# Side-chain substitutions in a nanobody designed against a DUF1871 family protein

A methionine in a loop just past a helix is the most distinctive residue of this site on the target, a DUF1871 family protein. Several side chains of the starting nanobody gather around it. All structures and effects described here come from computation, not from experiment.

Target sequence: MTILEDVNEILFTKWDPIGVRGVAPADEYMSIAVEIIELCGDEADPSQIAKFLAEKRTQDMMIEMDKSTDARAAKEIAAVINARKVQ

Starting nanobody: QVQLQESGGGLVQAGGSLRLSCAASGYTESIDRMGWYRQAPGKEREFVAAIDRGGSASYADSVKGRFTISRDNAKNTVYLQMNSLKPEDTAVYYCAARLLPRPLKLYWGQGTQVTVSS

This is the structural model for those sequences.
């Protein structure tokens, strides 16, 4: 799987704040995955990713903040990005 | 294509009230959630309130206790009751709709000006 596919899977399985898994197409969060990868540069910072996810929640999804969910997803996303860049 | 028409904006004294309406037409069966954003001059558009078909609502912290969102499903219309208005509530208020199966592309109304004078 590509780094992009790995990040997208985390967004659907661990983040998915709208609850659209199984309703929206599998690529619905792909644009967010692209933005996260572009945001991160050489090293992925979980705090930066968590802030980005929180902004997406309110700006694009019409829902309240959920910092704990965003932080947990951001840690997993950062780990995947950083592991892939070592490879 | 969904169309959103806002109404109810205007000029009001601080401490006053306004009620905004947003009527949706076209593709209304696909609407998952409707709500309101606002944008003051020189600032980014910010979330205000939203409500789903079942009546579950969310609010920005800055408006909790003062603003109430409600929905008339038969009319595909949402309302924003704004009480205890403050000058910092001055903004253009935009209706927004979230549609399935692609909820990340929001649809927007033209906006209605709310001005709160001190």
């Amino acid at each position: 799987m590509t780094i992009l596919e790995d990040v997208n899977e985390i967004l659907f399985t661990k983040w998915d704040p709208i609850g659209v898994r199984g309703v929206a197409p599998a690529d619905e969060y792909m644009s967010i995955a692209v933005e996260i990868i572009e945001l991160c540069g050489d090293e992925a910072d979980p705090s930066q990713i968590a802030k980005f996810l929180a902004e997406k929640r309110t700006q694009d999804m019409m829902i309240e903040m959920d910092k704990s969910t965003d932080a947990r997803a951001a840690k997993e996303i950062a780990a995947v990005i950083n592991a892939r860049k070592v490879q | 294509q969904v169309q959103l028409q806002e109404s109810g904006g205007g000029l009001v004294q601080a401490g006053g009230s306004l009620r905004l309406s947003c009527a949706a037409s076209g593709y209304t069966e696909s609407i998952d959630r409707m709500g309101w954003y606002r944008q003051a001059p020189g600032k980014e558009r910010e979330f205000v309130a939203a409500i789903d078909r079942g009546g579950s609502a969310s609010y920005a912290d800055s408006v909790k206790g003062r603003f109430t969102i409600s929905r008339d499903n038969a009319k595909n219309t949402v309302y924003l009751q704004m009480n205890s208005l403050k000058p910092e509530d001055t903004a253009v208020y935009y209706c927004a709709a979230r549609l399935l199966p692609r909820p990340l592309k929001l649809y927007w109304g033209q906006g209605t000006q709310v001005t709160v004078s001190s």

Numbering is sequential along each chain, not by an antibody scheme. The methionine is the target's M62, contacted by the binder's R33, Y37, F47, A50 and L106. The binder's CDR3 loop also covers the target's I18, P25, E28, Y29 and I32. Each round modifies the best design so far and is compared with it.

## 1. S to G at position 58

The binder's S58, in CDR2, rests against the target's E64. Changing S to G seemingly raises the predicted affinity, and the substitution is carried forward.

G58 only grazes the target's E64, which now forms a salt bridge with the binder's R33. The binder's Y37 and R45 gain hydrogen bonds to the target's M62 and Q59, respectively. Removing the serine side chain may leave room for the glutamate to pair with the arginine.

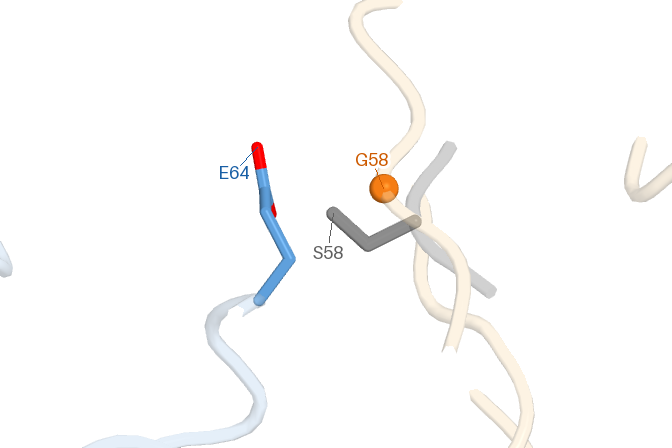
S to G at position 58 near the target's E64, with the old side chain in gray, the new one in orange and the target in blue. Here and below, any dashes link polar atoms that lie close in one sampled model; some don't hold up in repeat predictions, and the text doesn't count them.

## 2. R to I at position 33

The binder's R33, in CDR1, makes that salt bridge and a hydrogen bond to the backbone of the target's M62. Once R to I is introduced, the nanobody becomes a far weaker binder in the prediction, and R33 stays.

The variant cannot be placed reliably on the target. Isoleucine has neither a charge nor a side-chain hydrogen-bond donor, which probably explains the loss.

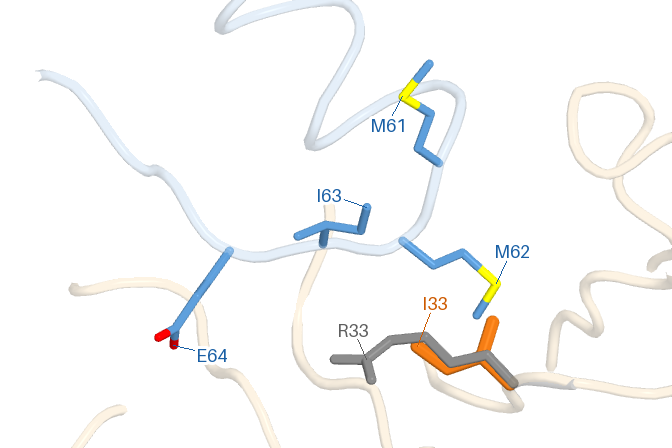
R to I at position 33, with the target's M61, M62, I63 and E64.

## 3. P to Y at position 101 and L to N at position 106

In the binder's CDR3, P101 skims the target's V23, A24, P25 and E28, while L106 lies against D60 and M62. In the model, the pair hurts binding and is dropped.

Y101 finds no stable partner. N106 still touches the target's M62 and hydrogen-bonds to the backbone of Q59 and D60, but the binder's Y37, F47 and L100 each lose a contact. The new polar bonds apparently do not offset these losses, though either substitution could be responsible.

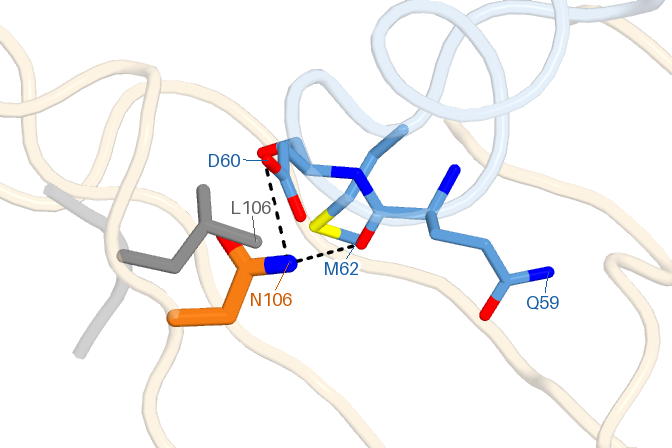
L to N at position 106, with the target's Q59, D60 and M62.

## 4. L to H at position 104 and L to S at position 106

The binder's L104 sits among the target's E28, Y29, I32 and M61, and its backbone hydrogen-bonds to E28. L106 meets the target's D60 and M62. The doubly substituted form is predicted to perform worse than the best design so far, so both leucines remain.

H104 and S106 merely brush the target's D60, and the binder's Y37 loses its hydrogen bonds to Q59 and M62. Polar side chains likely suit these largely hydrophobic surfaces poorly.

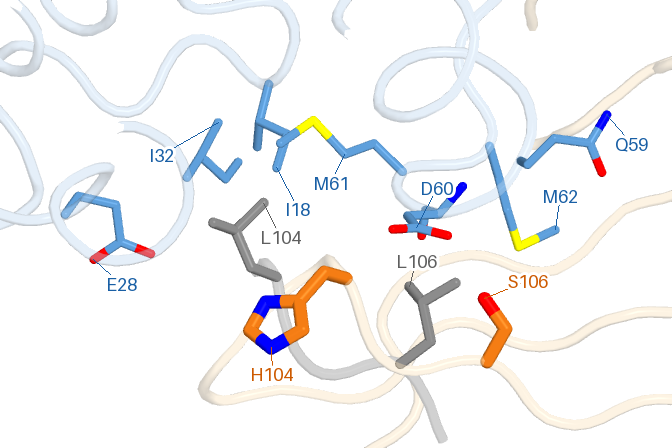
L to H at position 104 and L to S at position 106, with target residues including E28, I32, D60, M61 and M62.

## 5. A to T at position 96 and P to L at position 101

The binder's A96 contacts the target's M62, and P101 lies lightly along V23 to P25 and E28. The variant's computed affinity is much lower, and neither substitution is kept.

No dependable binding mode emerges. Threonine may crowd the methionine, or losing proline may loosen CDR3.

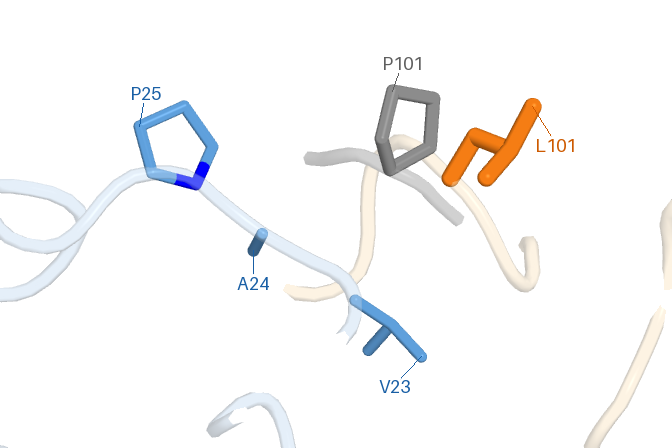
P to L at position 101, with the target's V23, A24 and P25.

## 6. S to G at position 30

The binder's S30, in CDR1, has no lasting contact with the target. With S to G, the nanobody is expected to bind about as tightly as before, and the best design so far is unchanged.

G30 also stays clear of the target, consistent with the neutral result.

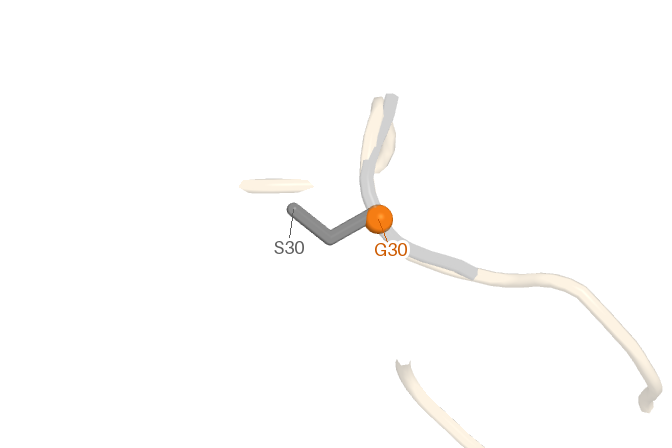
S to G at position 30, with no target residue close enough to be drawn.

## 7. E to D at position 29 and P to R at position 103

The binder's E29 makes no steady contact, whereas its P103 rests on the target's I18 and E28. Together, the substitutions help predicted binding, and both are carried forward.

D29 remains off the interface. R103 lies along the target's A24 and P25 and forms a salt bridge with E28. The binder's R102 shifts from the target's P25 to I18, and its A96 and L100 lose contacts. The new charge pair is a plausible source of the gain, although neither substitution is tested alone.

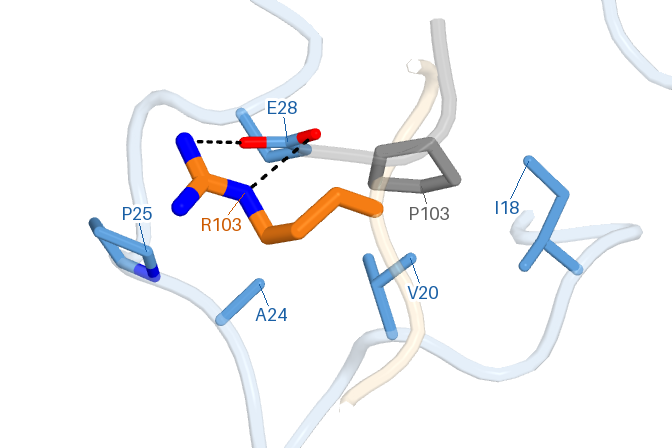
P to R at position 103, with the target's I18, V20, A24, P25 and E28.

## 8. R to I at position 102 and L to I at position 104

The binder's R102 leans on the target's I18. L104 contacts the target's E28, Y29 and M61 and retains its backbone hydrogen bond. In the model, this form performs worse than the best design so far and is set aside.

I102 touches the target's I18, E28 and Y29, but I104 has no persistent contact, and the binder's Y37 loses its hydrogen bonds to Q59 and M62. Isoleucine branches closer to the backbone than leucine, so shape may matter at position 104, although the change at 102 could also displace it.

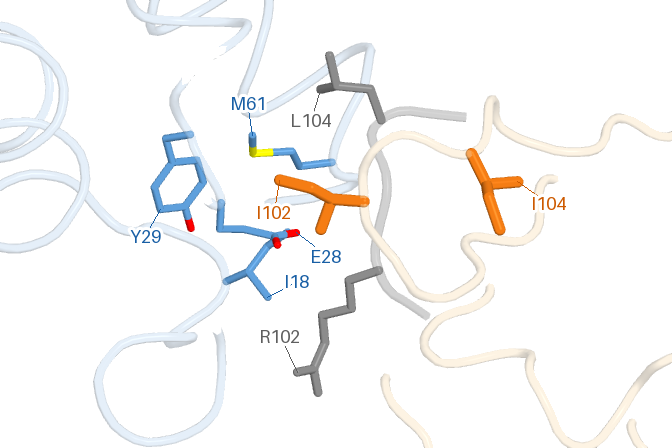
R to I at position 102 and L to I at position 104, with the old binder laid onto the new pose beside the target's I18, E28, Y29 and M61.

## 9. S to G at position 30 and A to W at position 50

The binder's S30 is off the interface, and A50, in CDR2, touches the target's M62. The variant's predicted affinity is higher, and both substitutions are carried forward.

G30 still contacts nothing steadily, while W50 spans the target's M62 and E64. The binder's F47 moves from the target's M62 to Q59, its A96 regains M62, and its Y37 loses the hydrogen bond there. Since S to G alone is neutral in round 6, tryptophan probably supplies the gain, its broad ring covering more of the methionine's loop.

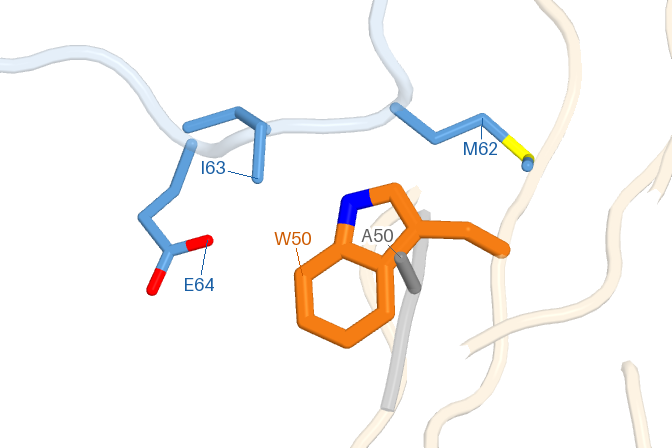
A to W at position 50, with the target's M62, I63 and E64.

## 10. R to L at position 33 and A to S at position 96

The binder's R33 bonds to the target's M62 backbone and E64, and A96 abuts M62. Once both are replaced, the nanobody becomes a much weaker binder in the model, and the pair is discarded.

The complex has no well-defined arrangement. As in round 2, losing the arginine's polar bonds may be enough, leaving the serine's effect unknown.

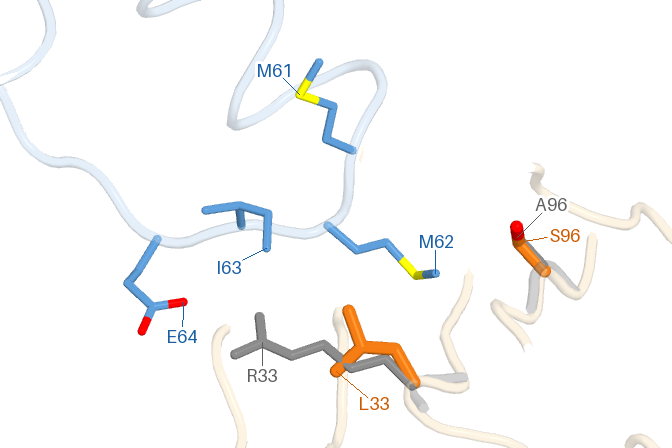
R to L at position 33 and A to S at position 96, with the variant laid onto the earlier design's pose beside the target's M61 to E64.

## 11. M to Q at position 34 and L to Y at position 106

The binder's M34 hardly reaches the target's M62, while L106 sits against it. These substitutions severely hurt predicted binding and are not kept.

The variant's placement is uncertain. Tyrosine may be too bulky here, or glutamine may disturb the nanobody's core, into which residue 34 usually points.

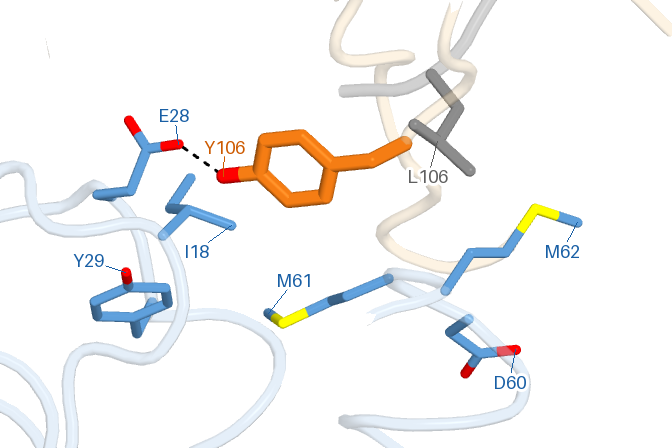
L to Y at position 106, with target residues including D60, M61 and M62.

## 12. W to M at position 50

The binder's W50 covers the target's M62 and E64. The W to M form is predicted to perform far worse than the best design so far, so tryptophan stays.

The nanobody adopts a different pose, with M50 against the target's V23 and A24. A flexible chain apparently cannot replace the flat ring. Alanine supports the original pose in earlier designs, so size alone does not explain the shift.

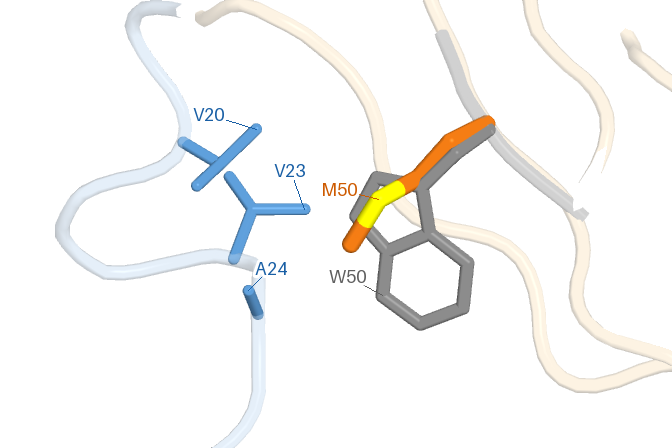
W to M at position 50, with the old binder laid onto the new pose beside the target's V20, V23 and A24.

## 13. R to Y at position 102

The binder's R102 now rests on the target's I18 and hydrogen-bonds to the backbone of I18 and G19. Modelled affinity falls sharply with R to Y, and the arginine is retained.

No trustworthy pose is found. Tyrosine probably cannot reproduce the arginine's flexible reach and multiple hydrogen-bond donors.

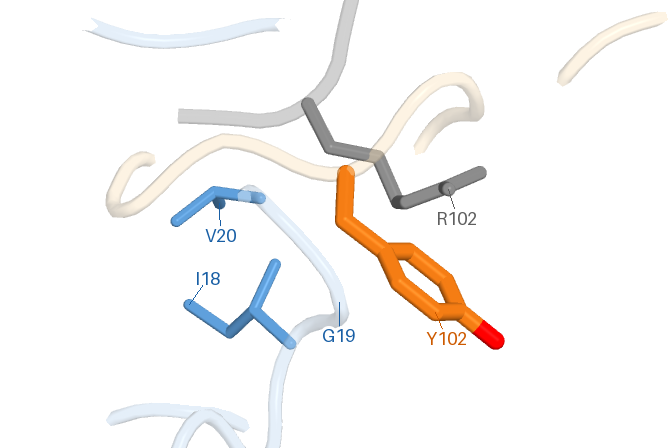
R to Y at position 102, with the target's I18, G19 and V20.

## 14. R to Y at position 98 and P to G at position 101

The binder's R98 contacts the target's I18 and I63 and hydrogen-bonds to the M61 backbone. P101 just brushes the target's V23. With both substitutions, the nanobody is expected to bind far more weakly, and they are dropped.

The model cannot settle on a complex. Losing the arginine's hydrogen bond or adding glycine's flexibility to CDR3 could each account for this.

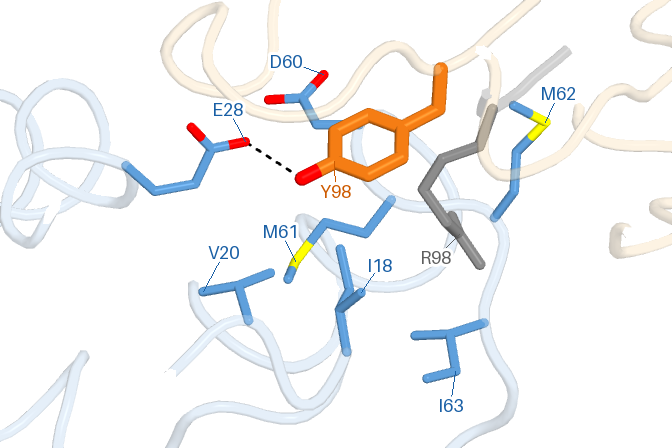
R to Y at position 98, with target residues including I18, M61 and I63.

## 15. A to I at position 97 and P to L at position 101

The binder's A97 and P101 only graze the target's M62 and V23, respectively. The pair greatly harms computed binding and is not adopted.

The binding mode is unresolved, and such faint contacts do not explain why. A change in CDR3 shape is possible.

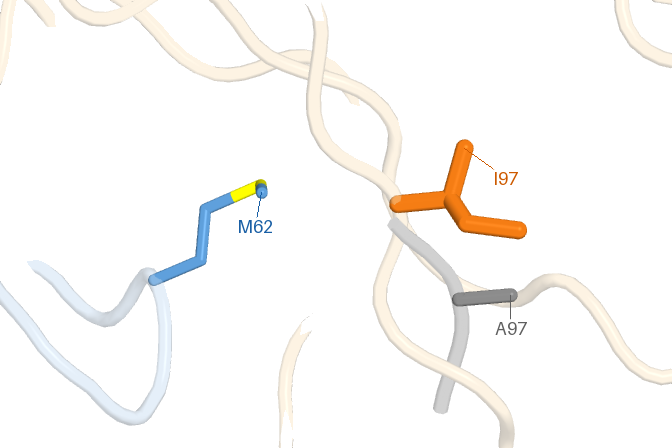
A to I at position 97, with the target's M62.

## 16. R to I at position 103

The binder's R103 lies on the target's A24 and forms a salt bridge with E28. The R to I form performs far worse than the best design so far in the prediction, and R103 stays.

It has no reliable position on the target. Loss of the charge pair likely contributes, but uncharged proline is tolerated in earlier designs, so isoleucine may also fit the loop poorly.

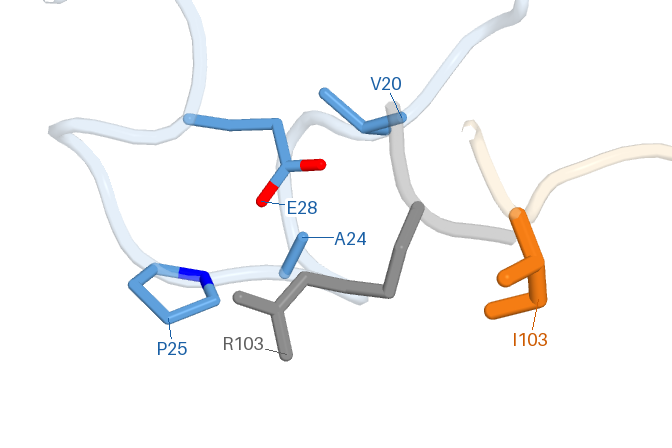
R to I at position 103, with the target's V20, A24, P25 and E28.

## 17. R to N at position 103 and L to M at position 106

The binder's R103 pairs with the target's E28, and L106 contacts M62. The variant's predicted affinity is far lower, and neither substitution is kept.

No convincing complex forms in the model. Asparagine is too short and lacks the charge to mimic arginine, which may matter, but methionine's share cannot be separated.

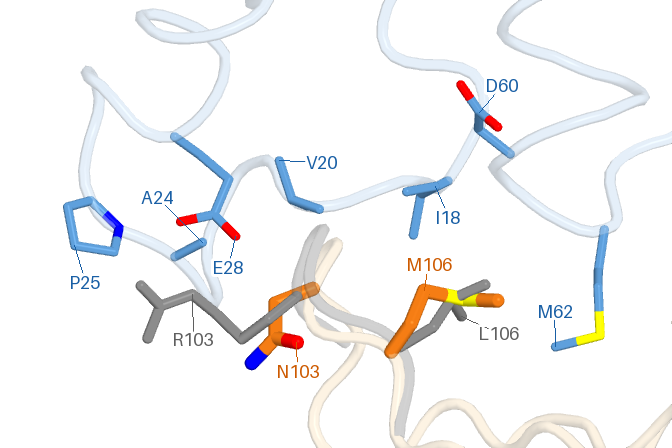
R to N at position 103 and L to M at position 106, with the variant laid onto the earlier design's pose beside target residues including A24, E28 and M62.

## The best design and what the target favors

The best design overall comes from round 9. It carries E to D at position 29, S to G at positions 30 and 58, A to W at position 50 and P to R at position 103. It is predicted to bind far better than the starting nanobody, with a confidently modelled interface.

Final nanobody: QVQLQESGGGLVQAGGSLRLSCAASGYTDGIDRMGWYRQAPGKEREFVAWIDRGGSAGYADSVKGRFTISRDNAKNTVYLQMNSLKPEDTAVYYCAARLLPRRLKLYWGQGTQVTVSS

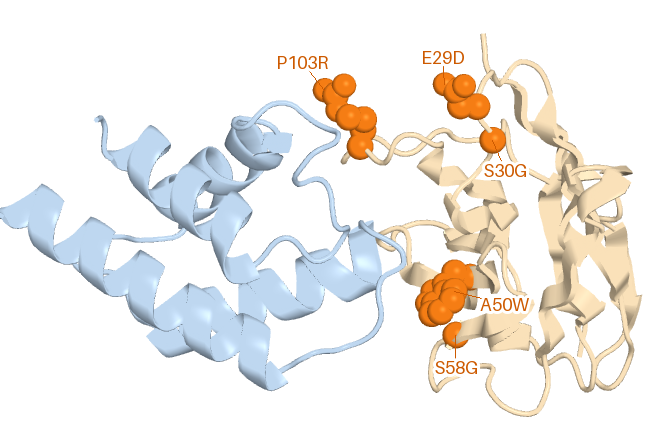
The whole final complex, with the target in pale blue, the binder in pale orange and side chains that differ from the start as orange spheres.

The predictions favor enclosing the target's M62 with nonpolar and aromatic side chains: the binder's Y37, W50, A96 and L106. They also favor leucine at binder position 104, against the target's Y29, I32 and M61.

Binder arginines supply much of the polar interface. R33 and R103 pair with the target's E64 and E28, while R33, R98 and R102 hydrogen-bond to its loop backbone. Glycine at binder position 58 appears to leave room for the E64 salt bridge, and position 30 accepts serine or glycine.

The predictions argue against replacing R33, R102 or R103 with hydrophobic or aromatic residues, or W50 with methionine. Changes at binder positions 96, 97, 98, 101, 104 and 106 also look unfavorable, although that evidence comes only from paired substitutions.